Substitutions in a nanobody against an ABC transporter domain-containing protein

A loop phenylalanine, met by framework and CDR side chains alike, is the most distinctive residue of this site on the target, an ABC transporter domain-containing protein. The binder is a 120-residue nanobody. All structures and binding effects here are computed, not measured.

Target sequence: MRLIARDLAFGYPERPVGRNLNLTVETGEVLCLLGPNGCGKSTLFKTLLGLLSPQGGDVSLGGDALSGLPRAEIARRVAYVPQAQDTAFPYTASDLVLMGRTAHRGVFAAPTRDDRKIAQESLAELGIAELASREVTTLSGGQRQLVLVARAMAQAAPLIVMDEPTASLDFGNQVAVLAEIRKLAARGTGVILSTHDPDQAFAVASRVALMQDGVIVAQGSPPEVLTAARLKAVYGVDVTVERLSGGQTVCVPVYPS

Starting binder: EVQLVESGGGVVQPGGSLRLSCAASGFTIGLAMMYWYRQAAGIERELIASIFFNGETKYVDSVKGRFTISRDNSENTMYLQMNSLRAEDTGLYYCAATTLDSDFLGLSYWGQGTLVTVSS

Structure prediction before any mutation:
């Protein structure tokens, strides 16, 4: 399964956000999209999912134009982890995760035993099985985000798009989500995620795209793209990029004195 | 375009019955989490009943045994059967829905409401 955006223009009605965007995500690959807040990452992701219509160019999933696919077929091919938001609705964590299974159900079908098992296993894999009966309105933002990741896992699509999946999490939970992304990719899932943390891209990405003002300004491997010069140009901060013993690369900010 | 349209509200005497309908378009109710809320004058909107895509129903204690939520997937319509109505049931009744796509957009769907007045 491959997601391809070609010469994509995207935005909202009467509010263009980005243009001339080209990217590809393949199964087993992790593409990290970095850029400052407001550069158009969430709008791009909604366009890649068919939730917003392209303003130009096209998107394809597995060789099929997105515009020609029913919503149910798109949901079987690509899952989405939105950034967690407060909700007024008191559904349980289990109900929210089960919602991912509706991609595989007919109009009149109730969830199966297998659907419930998949939902339970997805919660357990993230270490949050005990939250299953809790109403999502009672969960912390971080707990809600983990439930949304579990929903995408339960959807079991060959591609996953994740919008800032670690932004609201403490360090331990960020590592848990990143570890799960690595496992998903190792099992053949294609992942595209947004983050503003270059260290997360070094940890999980096979490829990185830097986005600024609605366009991709650099694409490639994390070391090729995430240079101090580019991070300064995009984020306006001085950093050093250091390689640790054992081969891990980290990005260290230089604080003004 | 998603729409939720409530109907069936009206004036009824205490102990009477009404059946509310929520007609949905733009999504399939059998794949959604569906809700009834009510709002009395000067009070925050409160959830009173829900029916989820998994068939599970839930009710707040004040309506248990008196109200029944149901759906007809072939008509894409949710219902609230209200029996043994009391004066405190007076208010504006809203249907609401969450689908996978609406949650992705950070949206919830709401109807405009139908008024129920319980008075002698």
């Amino acid at each position: 399964m491959r997601l391809i955006a070609r010469d994509l223009a995207f935005g909202y009605p009467e509010r263009p956000v980005g243009r001339n965007l080209n990217l590809t995500v393949e199964t087993g690959e992790v593409l990290c999209l970095l850029g400052p807040n407001g550069c158009g990452k969430s709008t791009l992701f909604k366009t890649l999912l068919g939730l917003l219509s392209p303003q130009g160019g096209d998107v394809s999933l597995g060789g099929d134009a997105l515009s020609g696919l029913p919503r149910a077929e798109i949901a079987r091919r690509v899952a989405y982890v939105p950034q967690a938001q407060d909700t007024a609705f008191p559904y349980t964590a289990s109900d929210l995760v089960l919602m991912g299974r509706t991609a595989h159900r007919g109009v009149f079908a109730a969830p199966t035993r297998d659907d419930r098992k998949i939902a339970q296993e997805s919660l357990a894999e993230l270490g949050i099985a005990e939250l299953a009966s809790r109403e999502v309105t009672t969960l912390s933002g971080g707990q809600r985000q983990l439930v949304l990741v579990a929903r995408a896992m339960a959807q079991a699509a060959p591609l996953i798009v994740m919008d800032e999946p670690t932004a609201s999490l403490d360090f331990g939970n960020q590592v848990a989500v990143l570890a799960e992304i690595r496992k998903l990719a190792a099992r053949g899932t294609g992942v595209i995620l947004s983050t503003h943390d270059p260290d997360q891209a070094f940890a999980v990405a096979s490829r990185v795209a830097l986005m600024q003002d609605g366009v991709i300004v650099a694409q490639g491997s994390p070391p090729e793209v995430l240079t101090a010069a580019r991070l300064k140009a995009v984020y306006g901060v001085d950093v050093t990029v250091e390689r640790l013993s054992g081969g891990q690369t980290v990005c260290v900010p230089v604080y003004p004195s | 375009e998603v729409q939720l349209v409530e109907s069936g509200g009206g004036v009824v005497q205490p102990g009477g019955s009404l059946r509310l309908s929520c007609a949905a378009s733009g999504f399939t109710i059998g794949l959604a989490m569906m809700y009834w809320y009510r709002q009395a004058a000067g009070i925050e909107r409160e959830l009173i009943a829900s029916i989820f895509f998994n068939g599970e129903t839930k009710y707040v204690d004040s309506v248990k045994g008196r109200f029944t939520i149901s759906r007809d997937n072939s008509e894409n319509t949710m219902y609230l059967q209200m029996n043994s109505l009391r004066a405190e049931d007076t208010g504006l009744y809203y249907c609401a829905a969450t689908t996978l796509d609406s949650d992705f957009l950070g949206l919830s769907y709401w109807g405009q409401g139908t008024l129920v007045t319980v008075s002698s």

That phenylalanine, target F89, lies against binder Y35, Y37, A96, S108 and W110. Nearby, binder M33 and F52 cover target Y91 and D95, while CDR3 reaches target L51, R71, Y80 and R151. Each variant is built on and compared with the baseline, the best design up to that point.

According to the prediction, Y35->E + F53->D makes the binder much worse at holding the target. In the baseline, Y35 in CDR1 rests on target F89, and F53 in CDR2 lies among target L98, M99, T102 and P111. The variant cannot be placed reliably. Carboxylates probably suit these largely nonpolar surfaces poorly, though the two effects cannot be separated.

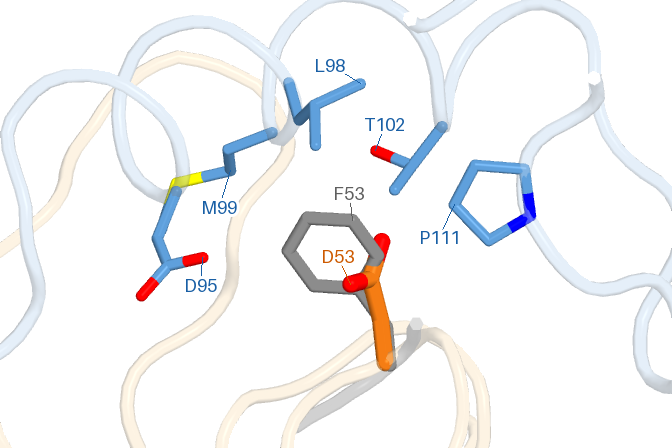
F53->D laid onto the baseline pose, with the old side chain gray, the new one orange and target L98, M99, T102 and P111 blue. Each close-up shows one of several predicted models, with close polar atoms joined by dashes; some don't hold up in repeat predictions, and the text doesn't count them.

The predicted result of L31->Y + F53->Y is a large setback. Binder L31 in CDR1 only grazes target T102 and the R105 to V107 loop, and the variant has no dependable bound structure. Either the added bulk at 31 or the new hydroxyl at 53 could be hard to accommodate.

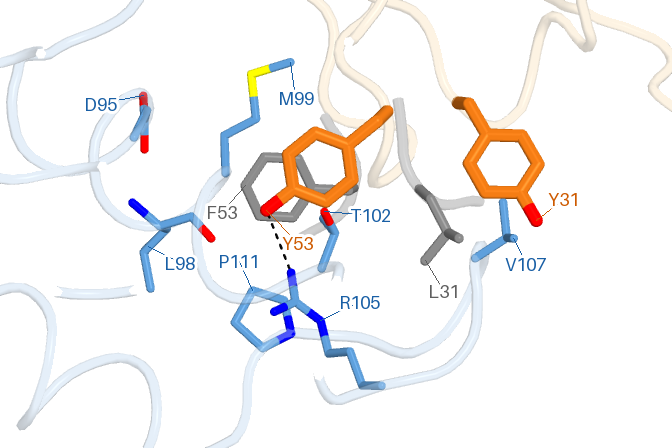
L31->Y + F53->Y beside target L98, T102, R105, V107 and P111.

With T28->M + F53->V, the modelled binder appears to bind about as tightly, and the baseline stays. Methionine at 28 in CDR1 touches target V107 as threonine does, while valine at 53 only brushes target L98, R105 and P111. The contacts do not explain why losing the ring's packing costs so little.

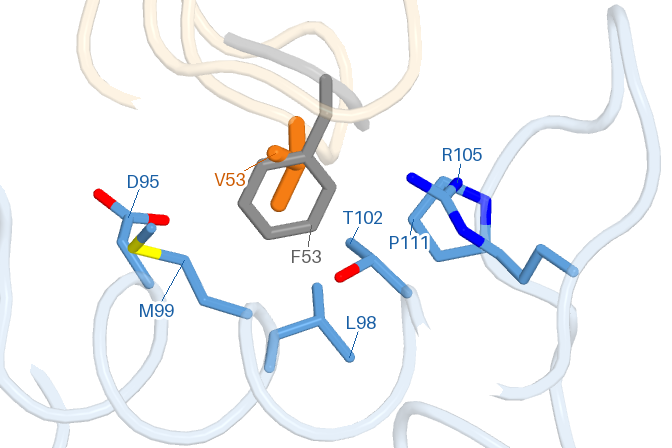
F53->V near target L98, R105 and P111.

The Y35->R + F53->M variant is predicted to bind far worse than the baseline. No trustworthy pose emerges. Since methionine keeps position 53 nonpolar, suspicion falls on the charge replacing the ring against target F89, but neither substitution is tested alone.

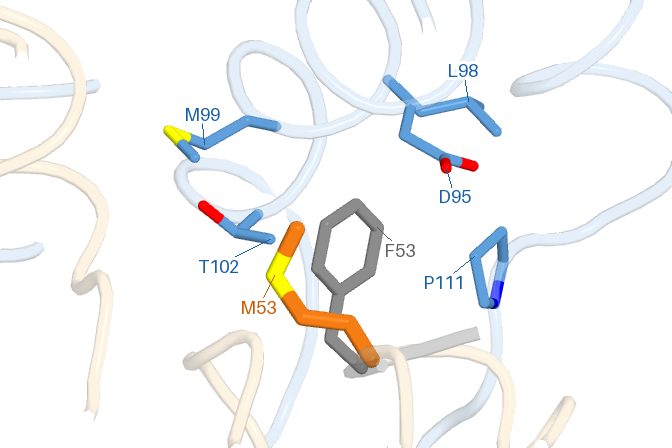
F53->M laid onto the baseline pose, with target L98, M99, T102 and P111.

With E56->R, predicted binding improves. Binder E56 in CDR2 puts a negative charge close to target D95, and arginine turns that likely repulsion into a salt bridge. Binder N54 also gains a hydrogen bond to target D95, and binder K58 a salt bridge with target E135. This variant becomes the baseline.

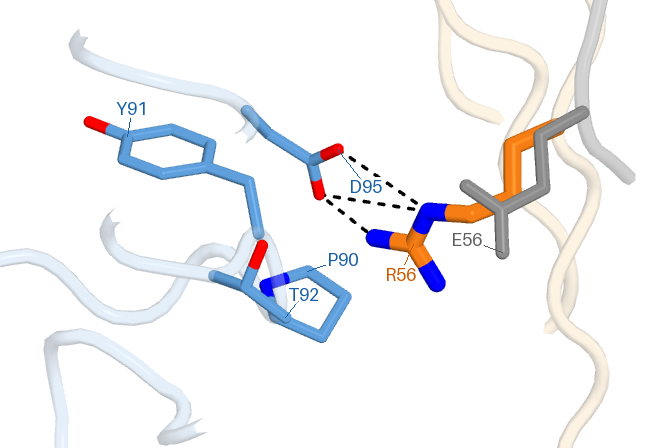
E56->R with target P90, Y91, T92 and D95.

Grafting F53->W + G106->T onto the baseline greatly loosens its computed grip. The variant yields no reliable pose to inspect. Tryptophan may be too large for the patch around target L98 and P111. Alternatively, CDR3 may need the backbone freedom of G106, which itself hardly reaches target Q85.

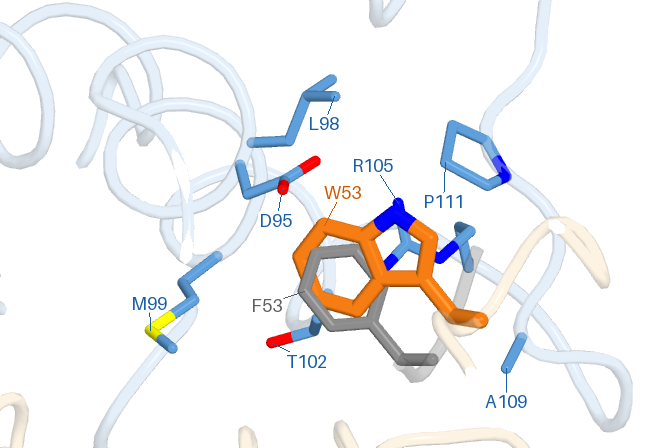
F53->W among target L98, M99, T102, R105 and P111.

According to the prediction, N54->S makes the binder much better at holding the target. Serine keeps this CDR2 position's hydrogen bond to target D95, gives up packing on target P111 and adds a backbone hydrogen bond with target R116. The smaller residue may let the loop settle differently: binder F53 trades target M99 for R105 and A110, and binder R56 bonds to the backbone of target P90. Framework contacts from Y37 to target F89 and from N73 to target F108 are lost. S54 is carried forward.

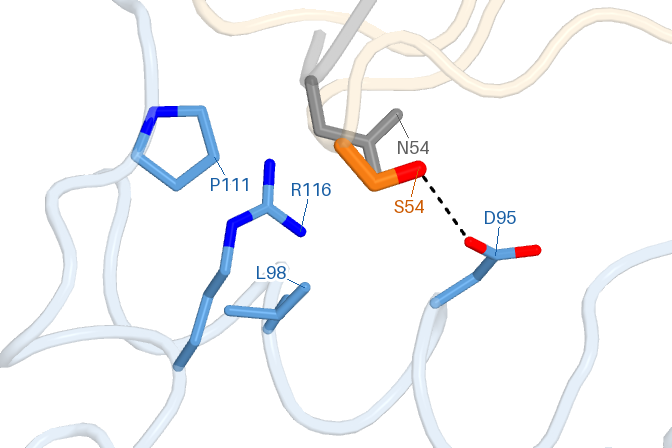
N54->S with target D95, L98, P111 and R116.

S54->D comes out as a predicted setback. Aspartate forms a salt bridge with target R116 and touches target P111, but loses both of serine's hydrogen bonds. Placing an acid near target D95 plausibly costs more than the new bridge returns.

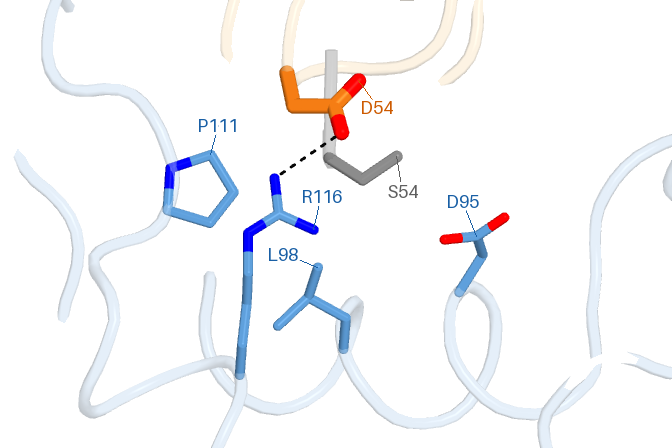
S54->D with target D95, L98, P111 and R116.

With M33->A + S108->A, the binder is expected to bind more tightly. Alanine at 33 in CDR1 keeps target Y91 and lets go of M99, while alanine at 108 in CDR3 sits against target F89, which serine only skims in the baseline. Binder R56, K58 and T98 gain packing on target T92, E135 and F89 respectively. Smaller side chains may allow closer seating, though neither can take the credit alone. Both join the baseline.

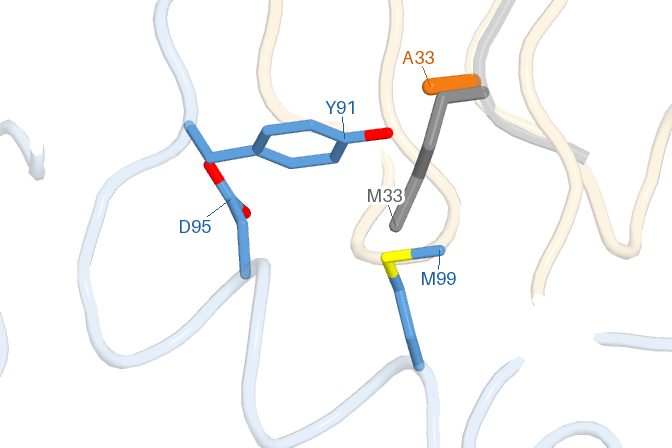
M33->A beside target Y91, D95 and M99.

The F52->V + F104->P variant is predicted to bind far worse than the baseline. At 52 in CDR2, valine retains target D95 but loses the ring's contacts with P90 and Y91. At 104 in CDR3, proline retains target Y80 and P82 but loses L51. The bond from binder S54 to target R116 also goes. Lost packing and proline's constraint on the backbone may both contribute.

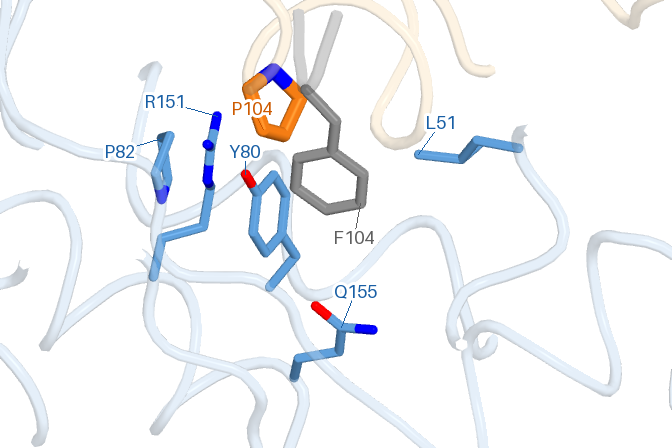
F104->P near target L51, Y80, P82 and R151.

With F52->A alone, computed binding suffers. Like valine, alanine reaches target D95 but not P90 or Y91. Binder Y35 loses its hydrogen bond to target Y91, and binder R56 its bond to the target P90 backbone, although binder D103 picks up target Y91. The ring seems to support its neighbours' hold on this loop.

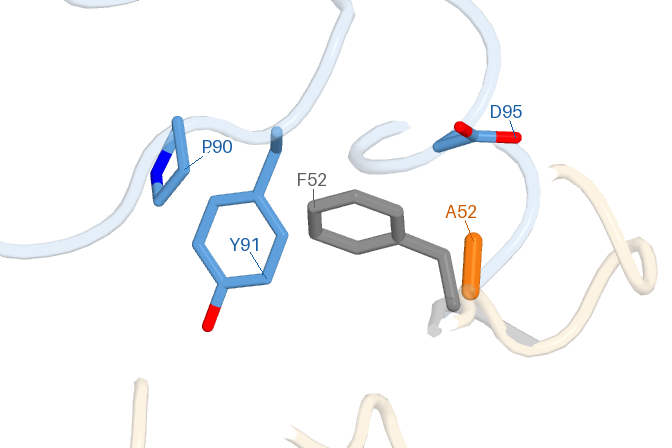
F52->A with target P90, Y91 and D95.

Putting F53->Q into the baseline loosens its predicted grip. Phenylalanine spans target L98, T102, R105, A110 and P111, whereas glutamine keeps only T102. A new backbone hydrogen bond between binder G30 and target R105 does not make up the difference. Given that valine is tolerated in an earlier pairing, nonpolar character may matter more here than the ring itself.

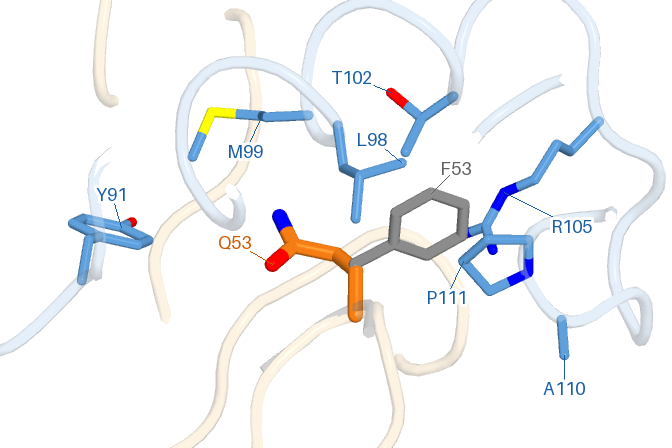
F53->Q among target L98, T102, R105, A110 and P111.

According to the prediction, A33->I makes the binder much worse at holding the target. Isoleucine adds target M99 to the contact with Y91, and some packing appears elsewhere. However, binder Y35 loses its hydrogen bond to target Y91, binder F52 leaves target P90, and binder F53 leaves target R105. A branched side chain here probably wedges the surfaces into a poorer fit.

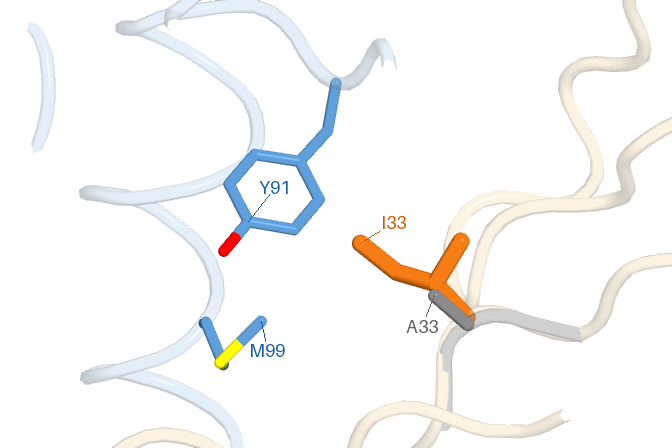
A33->I beside target Y91 and M99.

F104->L amounts to a roughly neutral change in predicted binding. Leucine meets target L51, Y80 and P82 just as phenylalanine does, suggesting that a sizeable hydrophobic side chain is enough. The baseline keeps F104.

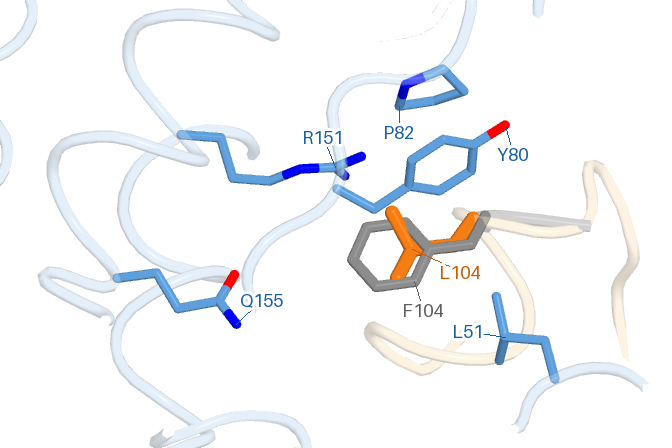
F104->L near target L51, Y80, P82 and R151.

With F52->A + D101->G, the modelled binder appears to bind far less tightly. Alanine again loses target P90 and Y91. Glycine at 101 in CDR3 gives up the salt bridge with target R71 and most of the contact with target L51. The drop exceeds that of F52->A alone, which implies that D101 contributes, through its charge or by steadying the loop.

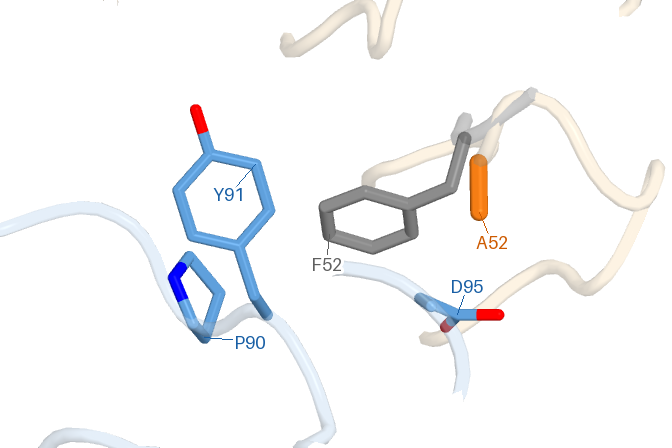
F52->A facing target P90, Y91 and D95.

The R56->V + A108->L variant is predicted to bind far worse than the baseline. Valine merely grazes target Y91, forfeiting arginine's salt bridge with target D95, hydrogen bond to the P90 backbone and packing on T92. Leucine at 108 loses target F89 and finds no stable partner, perhaps for lack of room. The share due to each is unknown.

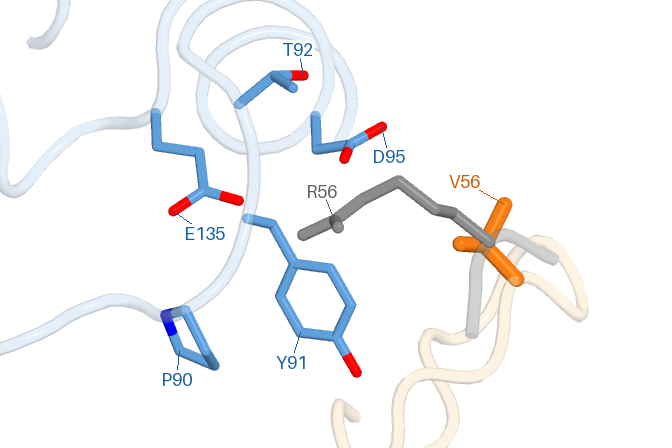
R56->V with target P90, Y91, T92 and D95.

The best design overall carries M33->A + N54->S + E56->R + S108->A and is predicted to bind far better than the start.

Final binder: EVQLVESGGGVVQPGGSLRLSCAASGFTIGLAAMYWYRQAAGIERELIASIFFSGRTKYVDSVKGRFTISRDNSENTMYLQMNSLRAEDTGLYYCAATTLDSDFLGLAYWGQGTLVTVSS

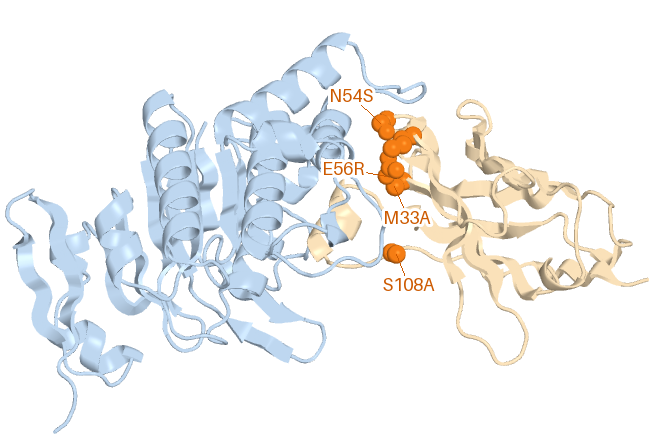
The final complex, with the target pale blue, the binder pale orange and the side chains that differ from the start as orange spheres.

The predictions favor a binder that fits closely around the target stretch from F89 to D95. Target D95 is best met by arginine at binder position 56 and a small, neutral hydrogen-bonding serine at 54. Phenylalanine at 52 covers target P90 and Y91, tyrosine at 35 engages target F89 and Y91, and alanines at 33 and 108, favored as a pair, appear to leave room for that fit. On either side, the models prefer a nonpolar residue at 53 against target L98 and P111, aspartate at 101 opposite target R71, and phenylalanine or leucine at 104 against target L51, Y80 and P82.

The predictions argue against acids at binder positions 54 and 56, branched bulk at 33, a shortened side chain at 52 and a polar one at 53. Charge at 35, tryptophan at 53, proline at 104 and leucine at 108 also look risky, though each is seen only alongside another substitution.